# Nanobody mutations at the interface with ribosomal protein bL17

The target is large ribosomal subunit protein bL17 from Chloroflexota: MRHRVAGKKLNRSSGHRRALFRNLVSAVIYHERIETTEAKARAVRRHVEKLITLAKRGLAAEKEDPARGVHARRLAAARLNRWVTEPDGTRVDLVRKLFDEIAPRYMDRPGGYTRIIKLGPRKGDAAPMAILELVEE

The starting nanobody, numbered sequentially along its chain, is: QVQLQESGGGLVQPGGSLRLSCAASGSIASLFLVGWYRQAPGKQRELVAAITGSGNIYYADSVKGRFTISRDNAKNTVYLQMNSLKPEDTAVYYCTALGYGTPKDYWGQGTQVTVSS

All structures and outcomes here are computed predictions, and none has been tested by experiment.

## CDR2 and the target's E35

The first candidate, T52D+Y58W+G99Y, is predicted to be strongly destabilizing for binding. In the starting design, the current lead, T52 and Y58 hydrogen-bond to the target's E35, Y58 also lies against target L119, P121, R122 and M129, and the G99 backbone bonds to target R33. No reliable pose emerges. Aspartate may repel E35 and tryptophan lacks the tyrosine hydroxyl, but the effects cannot be separated.

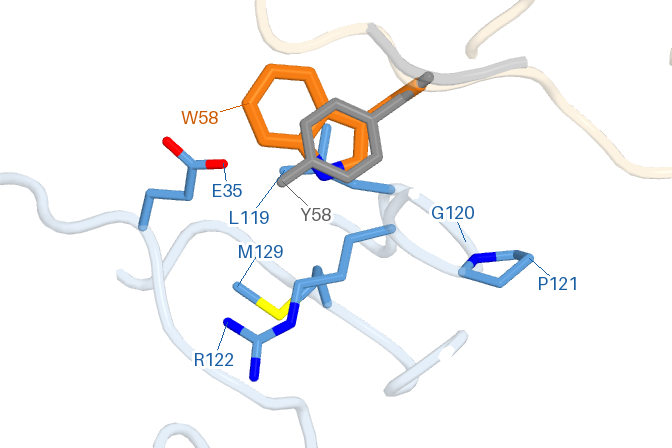
Y58W is overlaid on the earlier pose near target E35, L119 and M129, with the old side chain gray, the new one orange and target residues blue. The close-ups each come from a single predicted structure, whose polar contacts are dashed; the discussion ignores those that don't recur across predictions.

## CDR1 and CDR3 around the target's R33

F32L+T102S leaves the modelled hold on the target much looser, with no dependable placement. The binder's F32 rests on target R33, I34, E35 and I131, whereas T102 has no lasting contact. Losing the broad aromatic ring is the likelier cause.

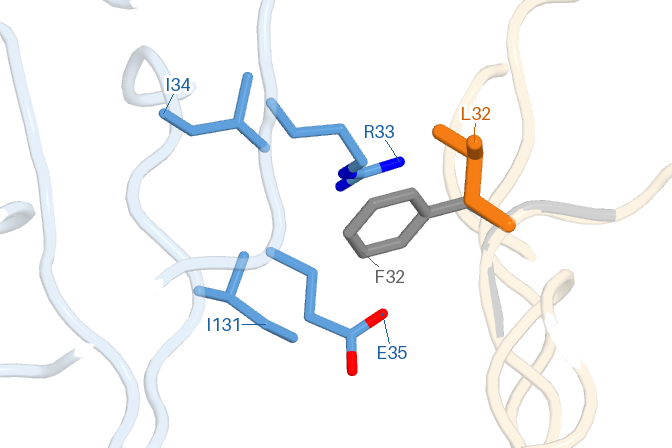
F32L is overlaid on the earlier pose beside target R33, I34, E35 and I131.

For F32V+G99L+G101W, the interface is predicted to bind far worse, and its geometry is uncertain. Valine covers less surface than F32, while two CDR3 glycines, one bonded to target R33 and one grazing target H31, acquire bulky side chains that may distort the loop.

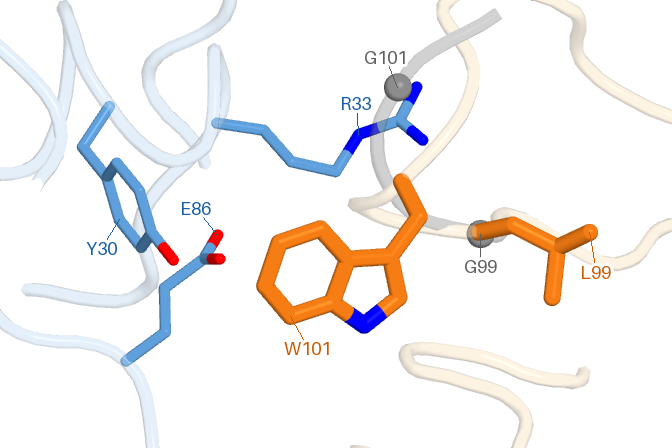
G101W and G99L are overlaid on the earlier pose near target Y30, R33 and E86.

L33W+K104E+D105Q is probably a much poorer binder, by prediction, and finds no settled pose. The binder's L33 only brushes target L119 and I131, but K104 and D105 form salt bridges with target E32 and R33, respectively. Reversing one charge and removing the other would forfeit both pairings.

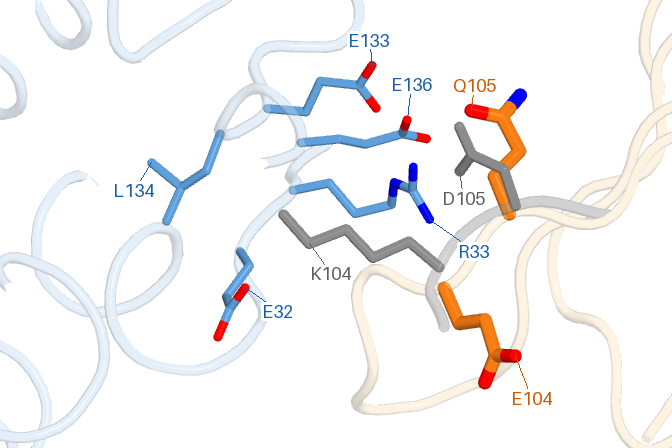
K104E and D105Q are overlaid on the earlier pose near target E32, R33 and E133.

The F32L+L98F candidate is expected to bind far less strongly than the current lead. Both original side chains lie against target R33, and the mutant cannot be placed reliably. A ring at binder position 98 apparently does not compensate for its removal at 32.

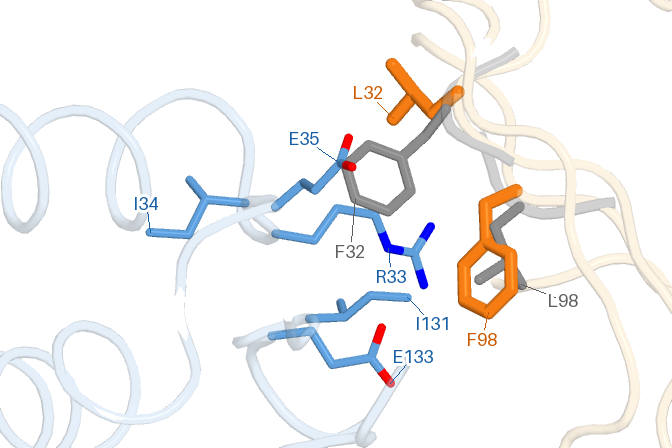
F32L and L98F are overlaid on the earlier pose near target R33, I34 and I131.

## Polar contacts of CDR2 and CDR3

The computed verdict on T52D+S54G+G99L is sharply destabilizing, with no trustworthy pose. The binder's T52 and S54 both offer hydroxyls to target E35, which neither aspartate nor glycine can do. Leucine may also disturb the backbone bond from G99 to target R33.

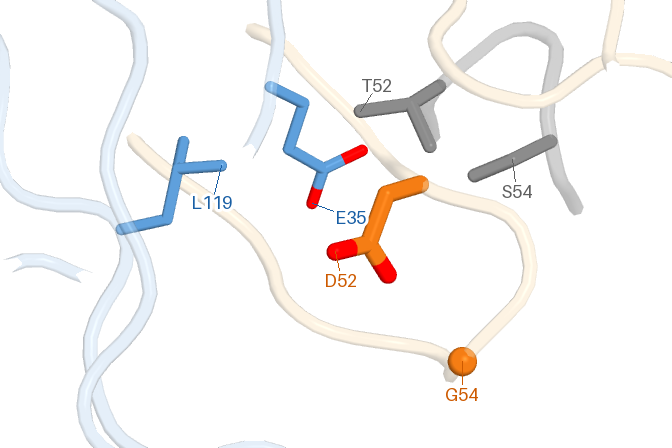
T52D and S54G are shown beside target E35 and L119.

Y58K+Y100R greatly loosens the predicted hold, leaving the binding mode unresolved. Lysine might seem suited to target E35, but it cannot reproduce the flat surface that Y58 presents to the L119–R122 stretch and M129. The binder also gives up the ring of Y100, which leans on target H31.

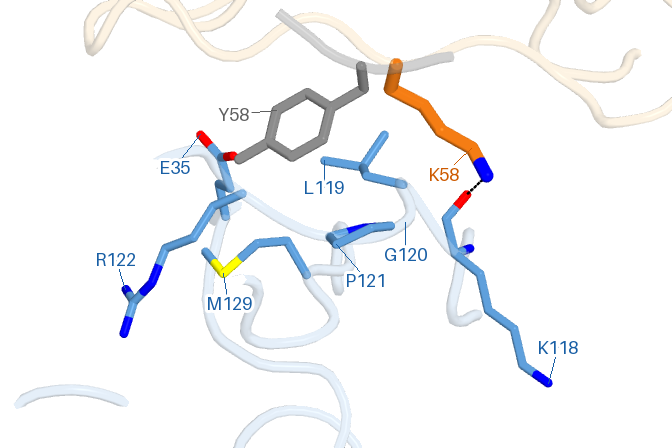
Y58K is shown near target E35, L119, P121, R122 and M129.

With L98K+Y100R+K104R, the interface is predicted to bind far better, and this candidate becomes the current lead. Like leucine, K98 lies along target R33, but it also reaches I131 and forms a salt bridge with E133, despite the nearby positive R33 and R115. R100 only grazes target H31, and R104 trades the salt bridge with target E32 for a backbone hydrogen bond to R33.

Elsewhere, the binder's T102 backbone now bonds to target R33, and P103 settles against target R105 and L134. The new charge pair and a better seated loop plausibly explain the gain, although no mutation is isolated. The presence of Y100R here also casts suspicion on Y58K in the preceding candidate.

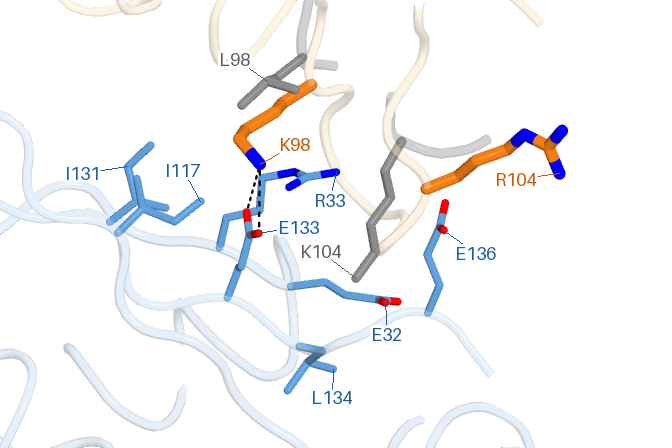
L98K and K104R are shown near target E32, R33, I131 and E133.

## The CDR3 backbone and neighboring loops

F32Y+G99N+G101L is likely a worse binder in the model, and it adopts a different pose. Y32 and N99 keep no stable target contact, while L101 exchanges the glycine's backbone-to-backbone bond with target H31 for a glancing contact with P87. Retaining a ring at binder position 32 is thus not enough to preserve the arrangement.

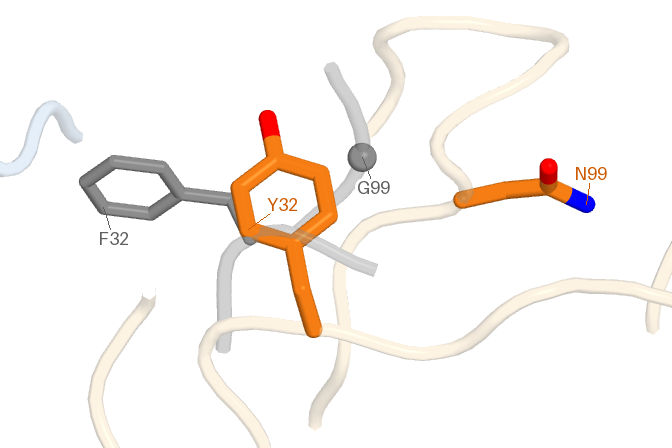
F32Y and G99N are shown with the old binder overlaid on the new pose and no target residue close enough to draw.

T52R+T102I is predicted to bind much less strongly than the current lead and yields no credible pose. Arginine complements target E35 in charge but may be too long for the space T52 occupies. Isoleucine could also unsettle the backbone bond between binder position 102 and target R33.

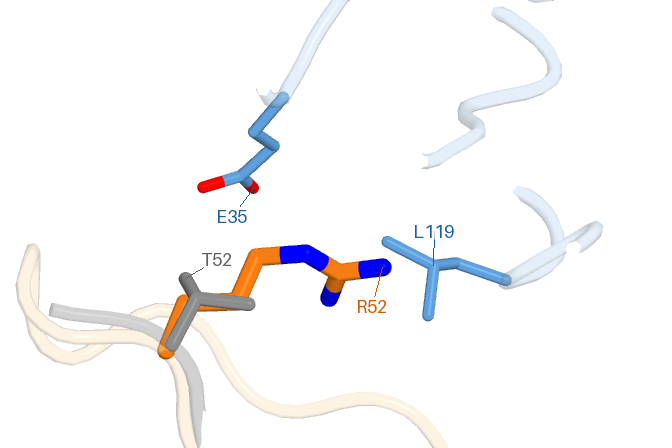
T52R is overlaid on the earlier pose beside target E35 and L119.

S54K+T102D+R104E is computed to be severely destabilizing, with no clear placement. It replaces another short hydrogen-bond partner of target E35 with a long cation. It also puts acids at two binder positions whose backbones bond to target R33, close to a surface bearing the acidic E32, E133 and E136.

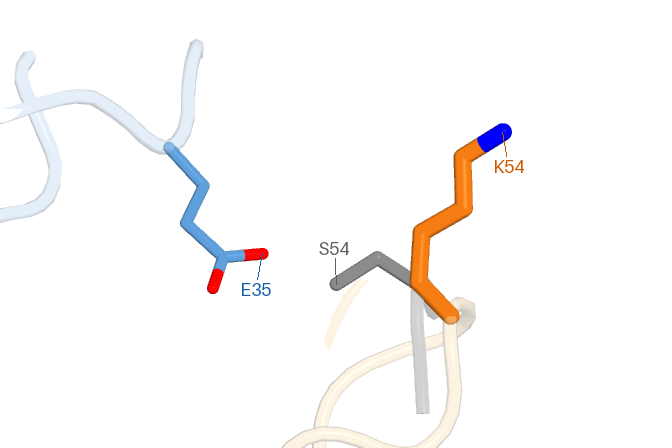
S54K is overlaid on the earlier pose beside target E35.

G101Q+P103Y leaves the predicted hold about as it was, though in a different pose. Q101 loses the glycine's bond to target H31. Whereas P103 rests on target R105, L134 and E136, Y103 lies against H31 and I34 and hydrogen-bonds to H31 and the E35 backbone. These contacts may offset the losses, but the current lead is retained.

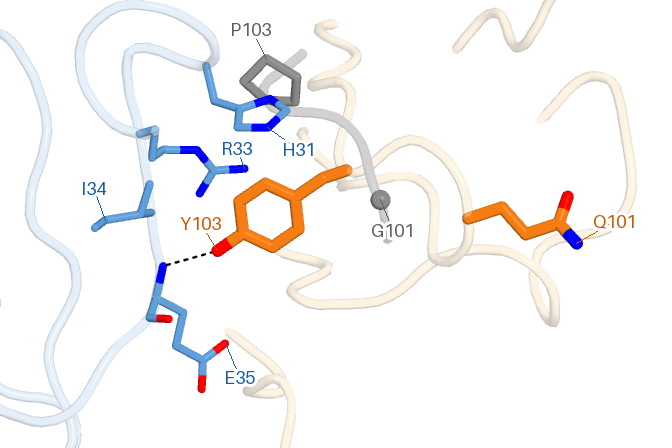
P103Y and G101Q are shown near target H31, R33, I34 and E35, with the old binder overlaid on the new pose.

For F32L+S54D, the modelled interface binds far worse and the nanobody shifts position. L32 maintains none of the phenylalanine's contacts, and D54 sets a negative charge near target E35 where serine had a hydrogen bond. Either mutation could be responsible.

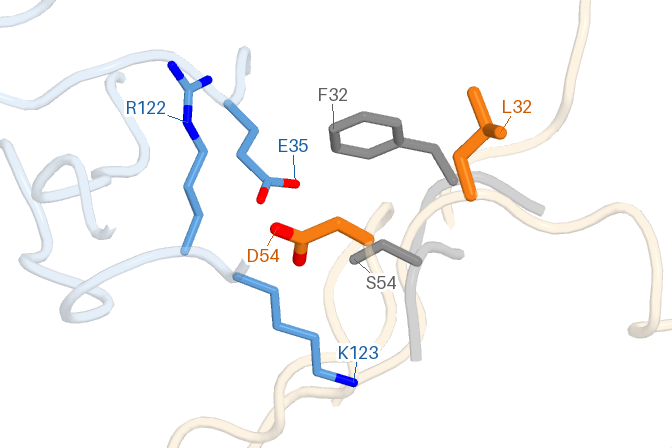
F32L and S54D are shown near target E35, R122 and K123, with the old binder overlaid on the new pose.

Y59W+T102L is probably a worse binder, according to the prediction. Binder position 59 loses only a faint contact with target L119. L102, however, gives up the backbone bond to target R33 and merely skims E32 and R105. The binder's G101 also loses its bond to H31, and P103 leaves R105 and L134, suggesting that this stretch of CDR3 works as a unit.

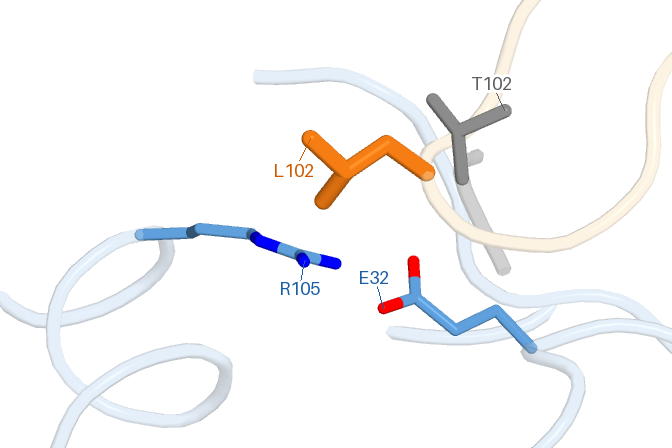
T102L is shown beside target E32 and R105.

G101Y+D105A is expected to bind far less strongly than the current lead, and no pose is well supported. Tyrosine adds bulk where the G101 backbone meets target H31. Alanine removes the binder's salt bridge to target R33, a loss that may outweigh any relief of repulsion from E133.

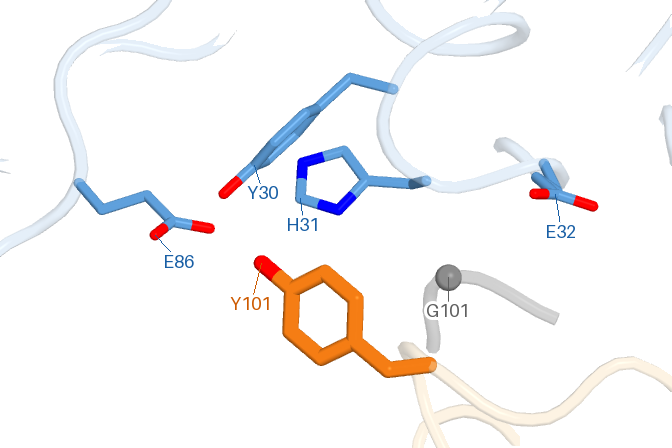
G101Y is overlaid on the earlier pose near target Y30, H31, E32 and E86.

G53S+G99P is predicted to be stabilizing for binding and becomes the current lead. Binder position 53 has no persistent target contact before or after. P99 keeps the backbone bond to target R33, and P103 gains contact with target V135. Proline may hold the loop in its bound shape, although a contribution from serine cannot be excluded.

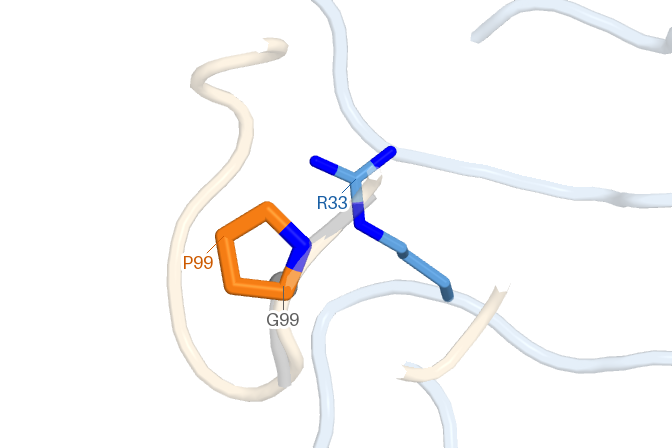
G99P is shown beside target R33.

L33M+N56D leaves the computed hold essentially unchanged, and the current lead stands. Methionine, like leucine, only brushes target I131. D56 replaces a hydrogen bond to target E35 with a nearby like charge, and the contacts do not explain why this is tolerated.

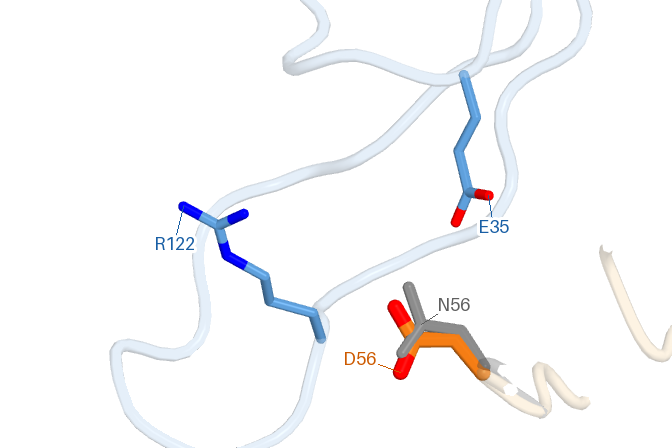
N56D is shown beside target E35 and R122.

## The interface as a whole

The best design carries G53S+L98K+G99P+Y100R+K104R. It is predicted to bind far better than the starting nanobody, with a confidently modelled interface.

Its sequence is: QVQLQESGGGLVQPGGSLRLSCAASGSIASLFLVGWYRQAPGKQRELVAAITSSGNIYYADSVKGRFTISRDNAKNTVYLQMNSLKPEDTAVYYCTAKPRGTPRDYWGQGTQVTVSS

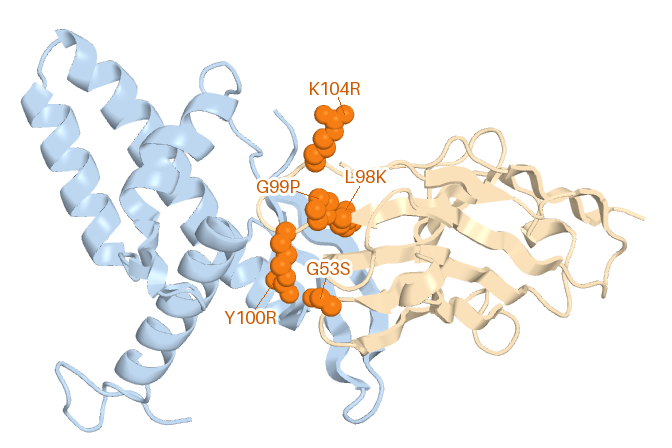
The final complex is shown with the target pale blue, the binder pale orange and the side chains that differ from the start as orange spheres.

The predictions favor a binder that engages the target's R33–E35 strand through all three CDRs, though every inference rests on combined mutations. Target E35 is best served by small hydroxyl side chains at binder positions 52 and 54 and by Y58, whose ring also covers the neighboring surface. Position 56 appears more permissive. F32 supplies an aromatic face to target R33, I34 and I131, and every candidate replacing it fares worse.

In CDR3, the predictions favor K98 opposite target E133, D105 paired with target R33 and R115, and a loop whose backbone bonds to R33 and H31. The best design achieves this with P99, R100, G101, T102, P103 and R104, with P103 resting on target R105 and L134–E136. They disfavor combinations that put charges at binder positions 52, 54 or 58, glutamate at 104, large hydrophobic side chains at 101 or 102, or a neutral residue in place of D105.